Designing a minibinder against an SgcJ/EcaC family oxidoreductase

The target is an SgcJ/EcaC family oxidoreductase from Gammaproteobacteria, possibly a single domain of it.

Target sequence: MEEMHPVEAVIAAADDAINREDIDAVMECYAEHAVLVVRPGMHAVGKGQIRQALMAIAEHFAHTLMVEQLTMEVLDSGNTALVVALTRISAKGMEPVDRKAIYVFERGSNGRWLCTIDNSYGHELLEGVHA

Starting binder sequence: SERRERLRERIEREEERIRRLKERLERLIEESEDDEEARRRARAAYRALERLEDEADDADSEDEIYELSEQVLAVAVIVAILEDELEQRRRRRR

Here is the predicted structure of the unmutated complex.
Amino acid sequence: MEEMHPVEAVIAAADDAINREDIDAVMECYAEHAVLVVRPGMHAVGKGQIRQALMAIAEHFAHTLMVEQLTMEVLDSGNTALVVALTRISAKGMEPVDRKAIYVFERGSNGRWLCTIDNSYGHELLEGVHA
Amino acid sequence: SERRERLRERIEREEERIRRLKERLERLIEESEDDEEARRRARAAYRALERLEDEADDADSEDEIYELSEQVLAVAVIVAILEDELEQRRRRRR
């Protein structure tokens, strides 16, 4: 029960890379056709769009964005892992926000876990369906 | 008050972002004359910014400013994606 799932290490590495604004390192955590939820109703699809989204996000927060996982629950079904997390997001000029995030990871034939769905808005995603 | 001053500064920051994004979109529209889909997306983003500009004039609460900032960020992402797509087209011609 105290053993850490491999995807937790991938998330920790991604958080560290985000906080250093090492976009190349962040991109190593995504599958080629991954989907990033930018906000409800808007997604970046594929590593090309995700890279552009991450760069725009960093600039928007004047390079002060920080992310932290407060808690995580991992449901592993073999080659797929669903992560439900409470993620704290902070930046200069912004009150910290805690989001109930949902991440999906898939394990490749080489045993490596990559993020296929990065949804920091959880079920708030439904609020963007009408837009 | 100090809170009202902070809110005003945040709104001014978003208004400046909107202005800069509108300038970038104007260039994208001009540079994408032969790409109907890119031009359509750029014009839709421009109209969204005009609406956000109006919303910025009326915003006076933390929640309204937070939502404004989120929507401006979404447009910034669209602009960045469109700019990259145009740059990739330029590379293919070389």

However plausible they seem, all structures and binding effects here are computed predictions, not measurements.

Is binding impaired by Q71R in the binder's third helix? Result: yes, it is predicted to weaken, so the start remains the working design. Q71 only grazes target R39. An arginine might repel that positive side chain, but the variant has no reliable pose to confirm this.

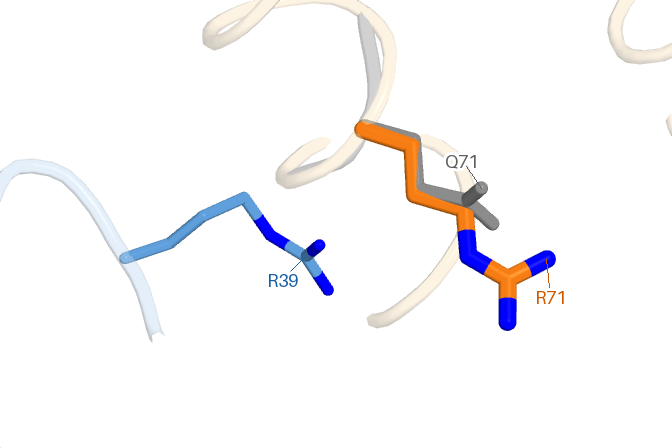
Q71R near target R39, overlaid on the earlier pose, with the old side chain gray, the new one orange and target residues blue. In every panel, a dashed line is a polar contact in that particular model; only those that persist from model to model count as bonds in the text.

Could Y66R boost affinity? Result: no, predicted binding falls, and the replacement is dropped. Binder Y66 rests against target V97 and hydrogen bonds to target R99. No dependable pose emerges, though a positive charge beside R99 is a plausible problem.

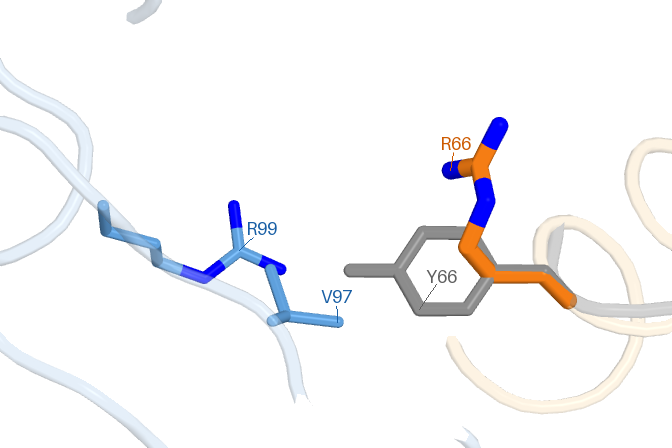
Y66R overlaid on the earlier pose, with target V97 and R99.

Which binds more strongly, E14Q/A80Y or the working design? Result: the variant is predicted to be far stronger and takes over. Binder A80 hardly reaches the target, whereas Y80 lies against Q52, M55 and A56 on a target helix. Position 14, in the binder's first helix, only brushes target H60 either way, while binder S69 gains a backbone hydrogen bond to H60. The broad ring plausibly covers unused surface, but neither replacement is tested alone.

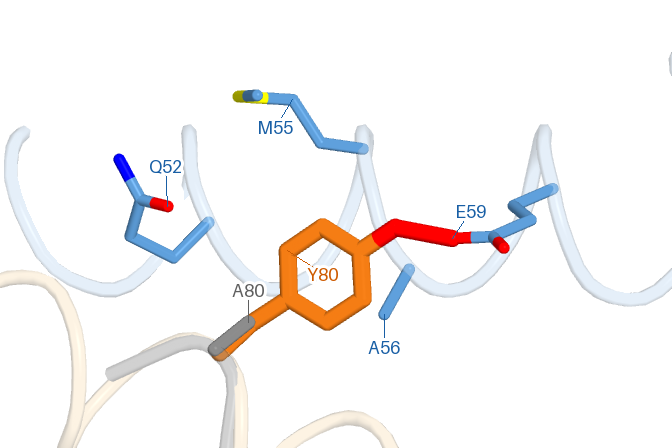
A80Y with target Q52, M55, A56 and E59.

Does I78E impair binding? Result: not at all; predicted binding improves, and E78 is kept. Binder I78 sits against target M42, which glutamate scarcely touches. That hydrophobic contact seems dispensable, though the contacts do not explain the gain.

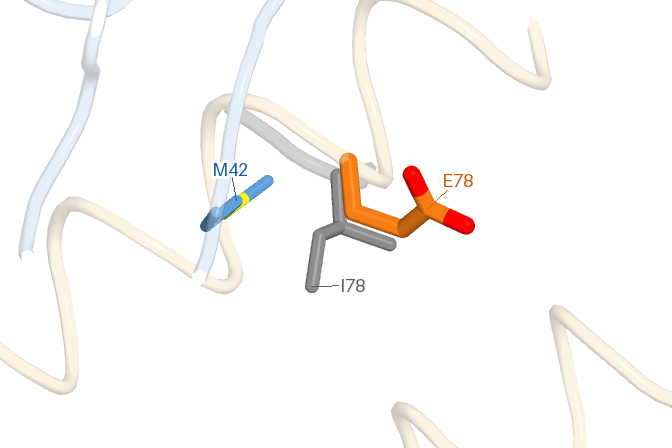
I78E beside target M42.

Could Q71R/A76L strengthen binding? Result: no, it likely stays level, and the pair is set aside. Binder A76 only skims target A56, while leucine reaches A56, E59 and H60. Binder Y80 also gains a hydrogen bond to target E59, but binder I81 loses target Q52, and R71 merely grazes target R39. Added contact need not improve the prediction.

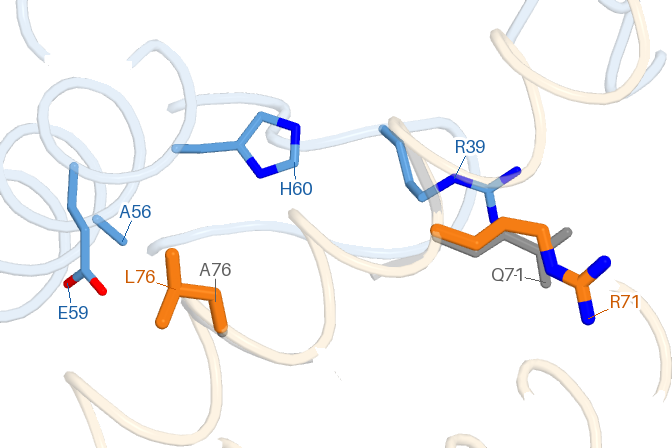
Q71R/A76L with target R39, A56, E59 and H60.

How does Y66M rank against the working design? Result: they look equivalent in the prediction, and tyrosine stays. Methionine gives up the contacts with target V97 and R99 at no evident cost. This suggests that Y66R suffers more from the arginine it adds than from the ring it removes.

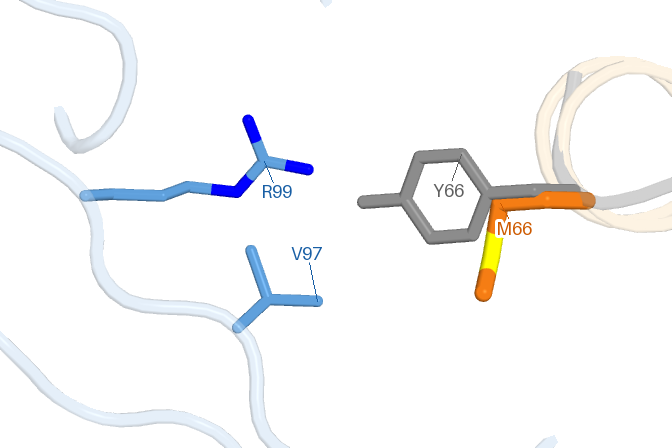
Y66M with target V97 and R99.

Is binding impaired by L73N/A76V? Result: yes, severely in the prediction, and both are discarded. Binder L73 nestles against target I57 and H60, while A76 hardly meets target A56. The variant has no reliable pose. Polar asparagine probably suits the hydrophobic I57 poorly, though valine may share the blame.

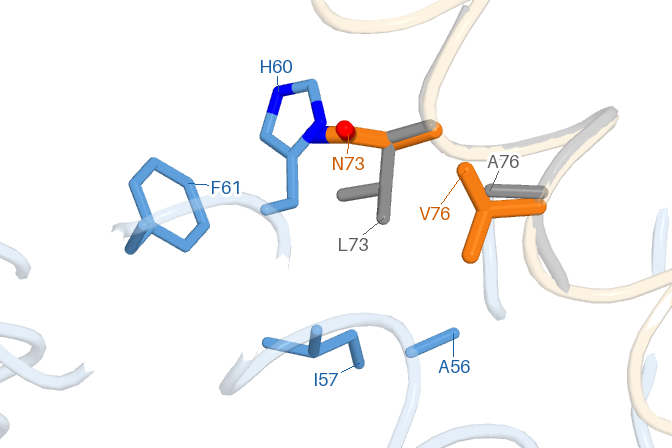
L73N/A76V overlaid on the earlier pose, with target A56, I57, H60 and F61.

Could R3A/A74G boost affinity? Result: no, it is expected to hold steady, so neither is adopted. Binder position 3 has no lasting target contact either way. Binder A74 leans on target R39, while glycine only brushes V38, R39 and M42 on the target's strands. The methyl group appears to contribute little.

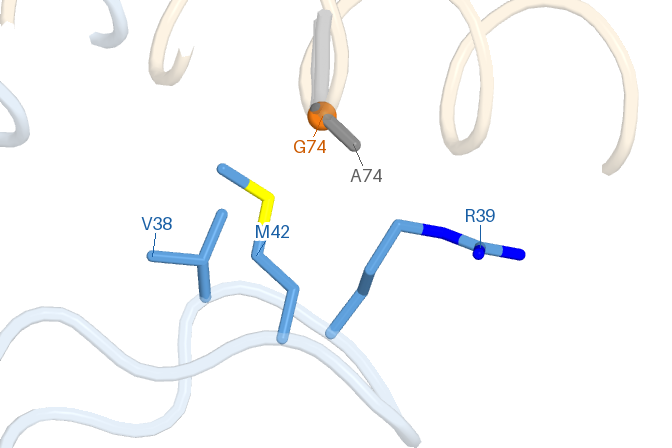
A74G with target V38, R39 and M42.

Which binds more strongly, E67D or the working design? Result: neither; the predictions are about equal, and E67 stays. Aspartate keeps the negative charge but is one carbon shorter and loses the salt bridge to target R39. That bridge seems optional.

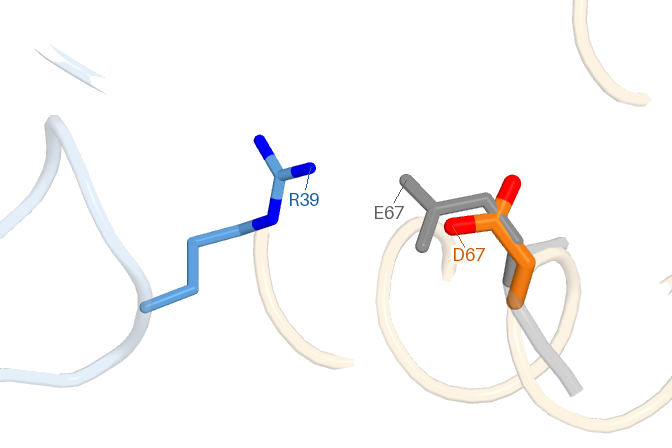
E67D near target R39.

Does E78Q/I81V impair binding? Result: yes, the model predicts a loss, and the pair is dropped. Binder Q78 restores contact with target M42, while the smaller V81 keeps target Q49 but loses Q52. Several level variants also lose that Q52 contact, so the missing charge at 78 may matter, though the effects are not separated.

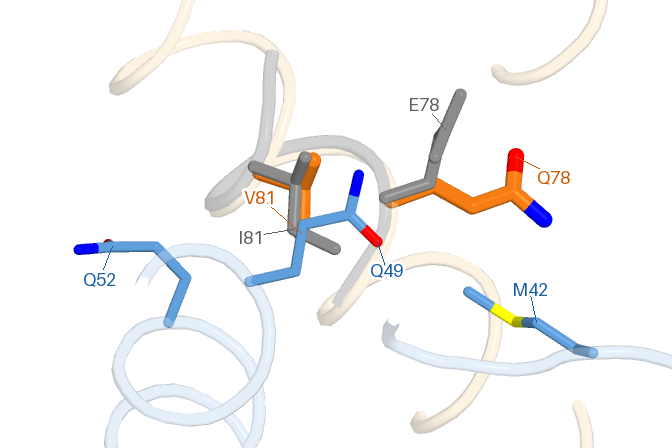
E78Q/I81V with target M42, Q49 and Q52.

Could R17K/E33R/Q71R/A76L boost affinity? Result: yes, it likely does, and all four enter the working design. Binder K17 keeps the hydrogen bond to target H60's backbone but no longer lies against that residue, and R33, in a binder loop, makes no steady contact. L76 again covers target A56, E59 and H60, and E59 gains a salt bridge from binder R24 and a hydrogen bond from binder Y80. Binder R71 sits close to target R39, so these like charges can be tolerated. Since Q71R/A76L alone is level, R17K, E33R or both seem to tip the balance.

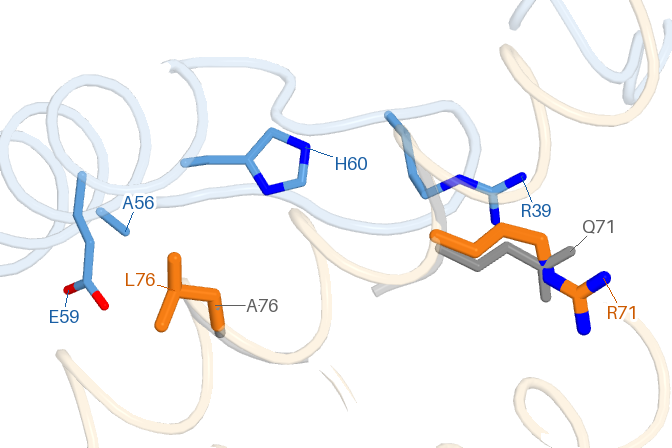
The Q71R and A76L replacements with target R39, A56, E59 and H60.

How does K17L/A74K/L76K/I81K rank against the working design? Result: the working design is predicted to bind far more strongly and stays. The variant yields no trustworthy pose. Leucine at 17 cannot donate lysine's hydrogen bond to target H60, and three nonpolar binder contacts become charged, including one against target R39. Any of these could contribute.

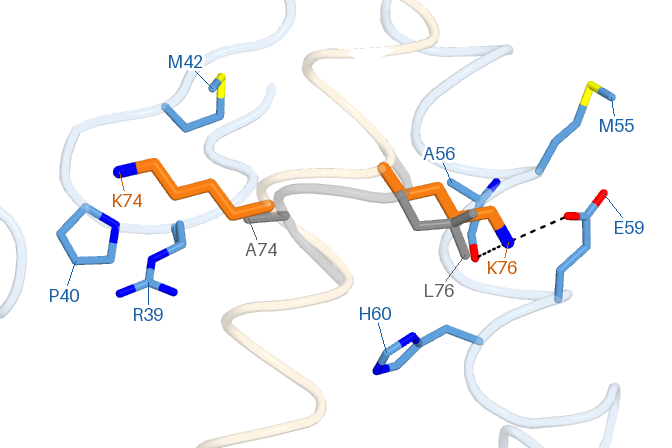
The A74K and L76K replacements with target R39, A56, E59 and H60.

Is binding impaired by L76K/I81Y? Result: yes, predicted binding drops sharply, and both are rejected. Binder K76 forms a salt bridge with target E59 and a hydrogen bond with H60, while Y81 extends beyond target Q49 to A44 and Q52. Elsewhere, binder R24 loses target E59, binder Y80 loses target Q52, and binder R10 loses its hydrogen bond to target G93's backbone. The new side chains may gain their contacts by disturbing the wider fit.

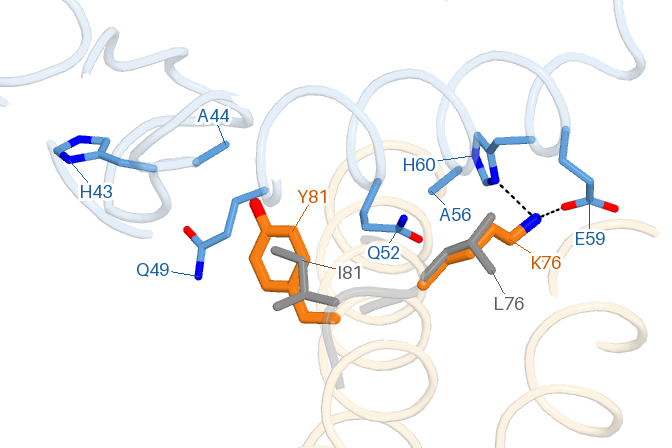
L76K/I81Y with target A44, Q49, Q52, A56, E59 and H60.

Could E62P/D84N strengthen binding? Result: no, it likely stays level, and the working design is unchanged. Proline removes a negative binder charge near target E95, and position 84 touches target Q52 as either aspartate or asparagine. Neither charge seems decisive.

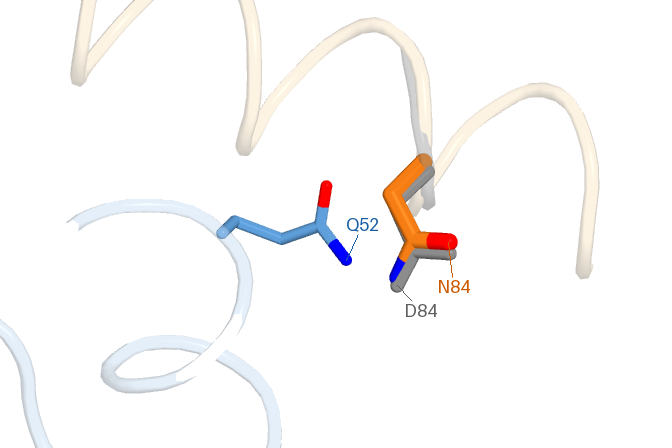
D84N beside target Q52.

Which binds more strongly, R24F/E62D/E70D/D84E or the working design? Result: the working design is predicted to be stronger and is retained. Binder F24 forfeits the salt bridge to target E59, and binder L76 and Y80 stop resting against E59. The shorter D70 pairs with target R39 instead of R99, keeping its hydrogen bond to target Y121 but losing the packing there. Positions 62 and 84 keep their interactions, making 24 and 70 the likelier causes.

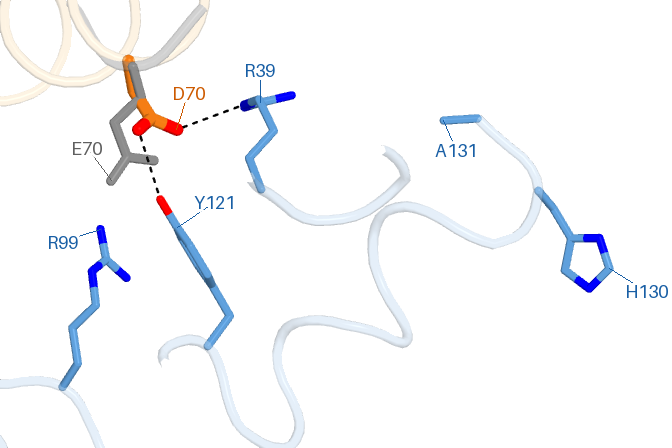
E70D with target R39, R99 and Y121.

Does E70S impair binding? Result: yes, it is predicted to, so glutamate stays. Binder E70 forms a salt bridge with target R99 and both hydrogen bonds to and lies against target Y121. Serine offers just a hydrogen bond to target R39, and binder R10 loses target G93. Together with the aspartate variant, this suggests that reach matters here, probably along with charge.

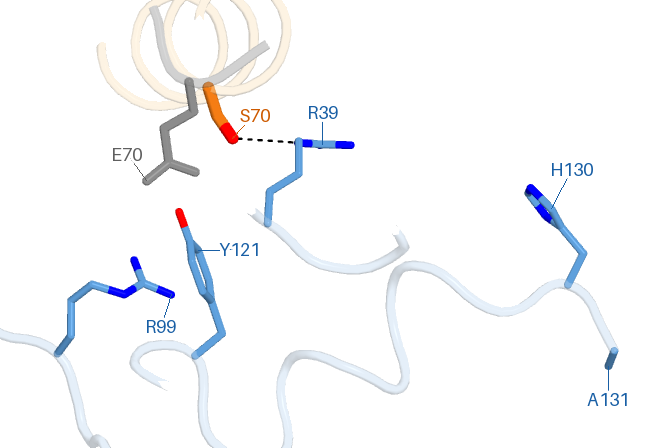
E70S with target R39, R99 and Y121.

Could R71K/L73V boost affinity? Result: no, it likely reduces it, and neither is kept. Binder K71 eases away from target R39, and V73 still touches target I57 and H60, so the contacts give no clear explanation. Valine may fill the space less well than leucine, and its branched shape is less suited to a helix.

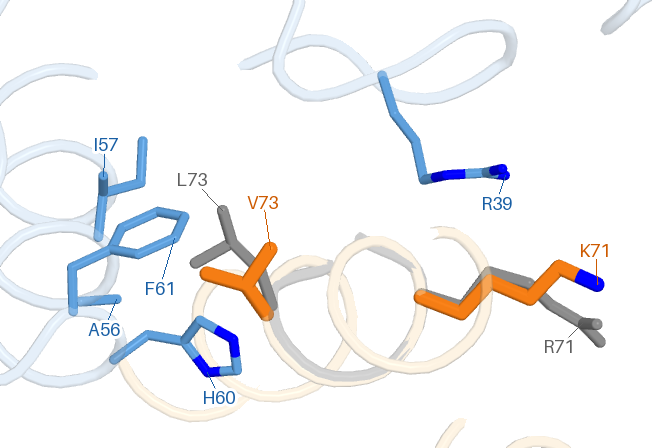
R71K/L73V with target R39, I57 and H60.

How does A74G/R89H rank against the working design? Result: they are predicted to be equivalent, and the pair is left out. Binder G74 again trades contact with target R39 for light touches on V38, R39 and M42, while binder position 89 has no steady contact either way. Glycine is tolerated without evident benefit.

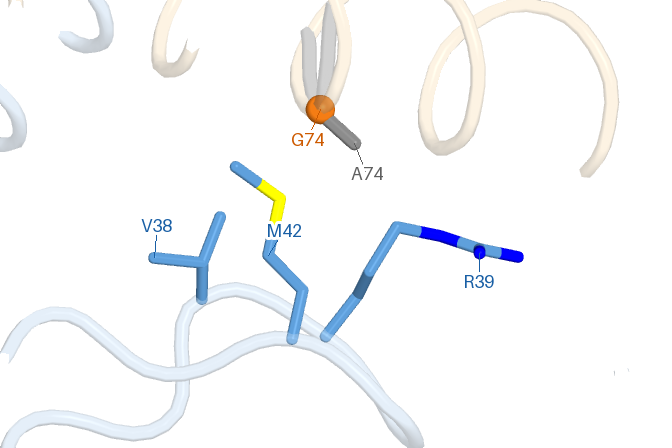
A74G with target V38, R39 and M42.

The best design overall carries E14Q/R17K/E33R/Q71R/A76L/I78E/A80Y. It is predicted to bind far better than the start, with a confidently modelled interface.

Final binder sequence: SERRERLRERIERQEEKIRRLKERLERLIEESRDDEEARRRARAAYRALERLEDEADDADSEDEIYELSERVLAVLVEVYILEDELEQRRRRRR

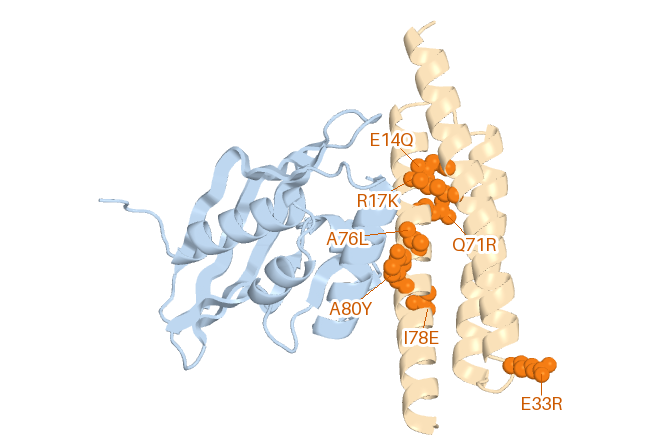
The final complex, with the target pale blue, the binder pale orange and side chains that differ from the start as orange spheres.

What does this target want from a binder? The predictions favor a helix that lays nonpolar side chains along the target helix running from Q49 to H60. On the binder, that means leucine at 73 against target I57 and H60, leucine at 76 over A56, and a broad tyrosine at 80 across Q52, M55, A56 and E59. Binder V77, never varied, reaches target V38 and M42, and I81 meets target Q49. Much of this evidence comes from combined replacements.

Around that core, the predictions favor glutamate at binder 70 to reach target R99 and Y121, glutamate over isoleucine at 78, and a small residue at 74. Binder K17 and R24 add polar links to target H60 and E59, while the contacts made by binder Y66 and E67 appear dispensable. The changes to avoid are arginine at 66, shorter side chains at 70 and, less certainly, smaller or polar residues at 73 and lysine at 76. Arginine at 71 depends on context: it lowers predicted binding alone, yet belongs to the best design.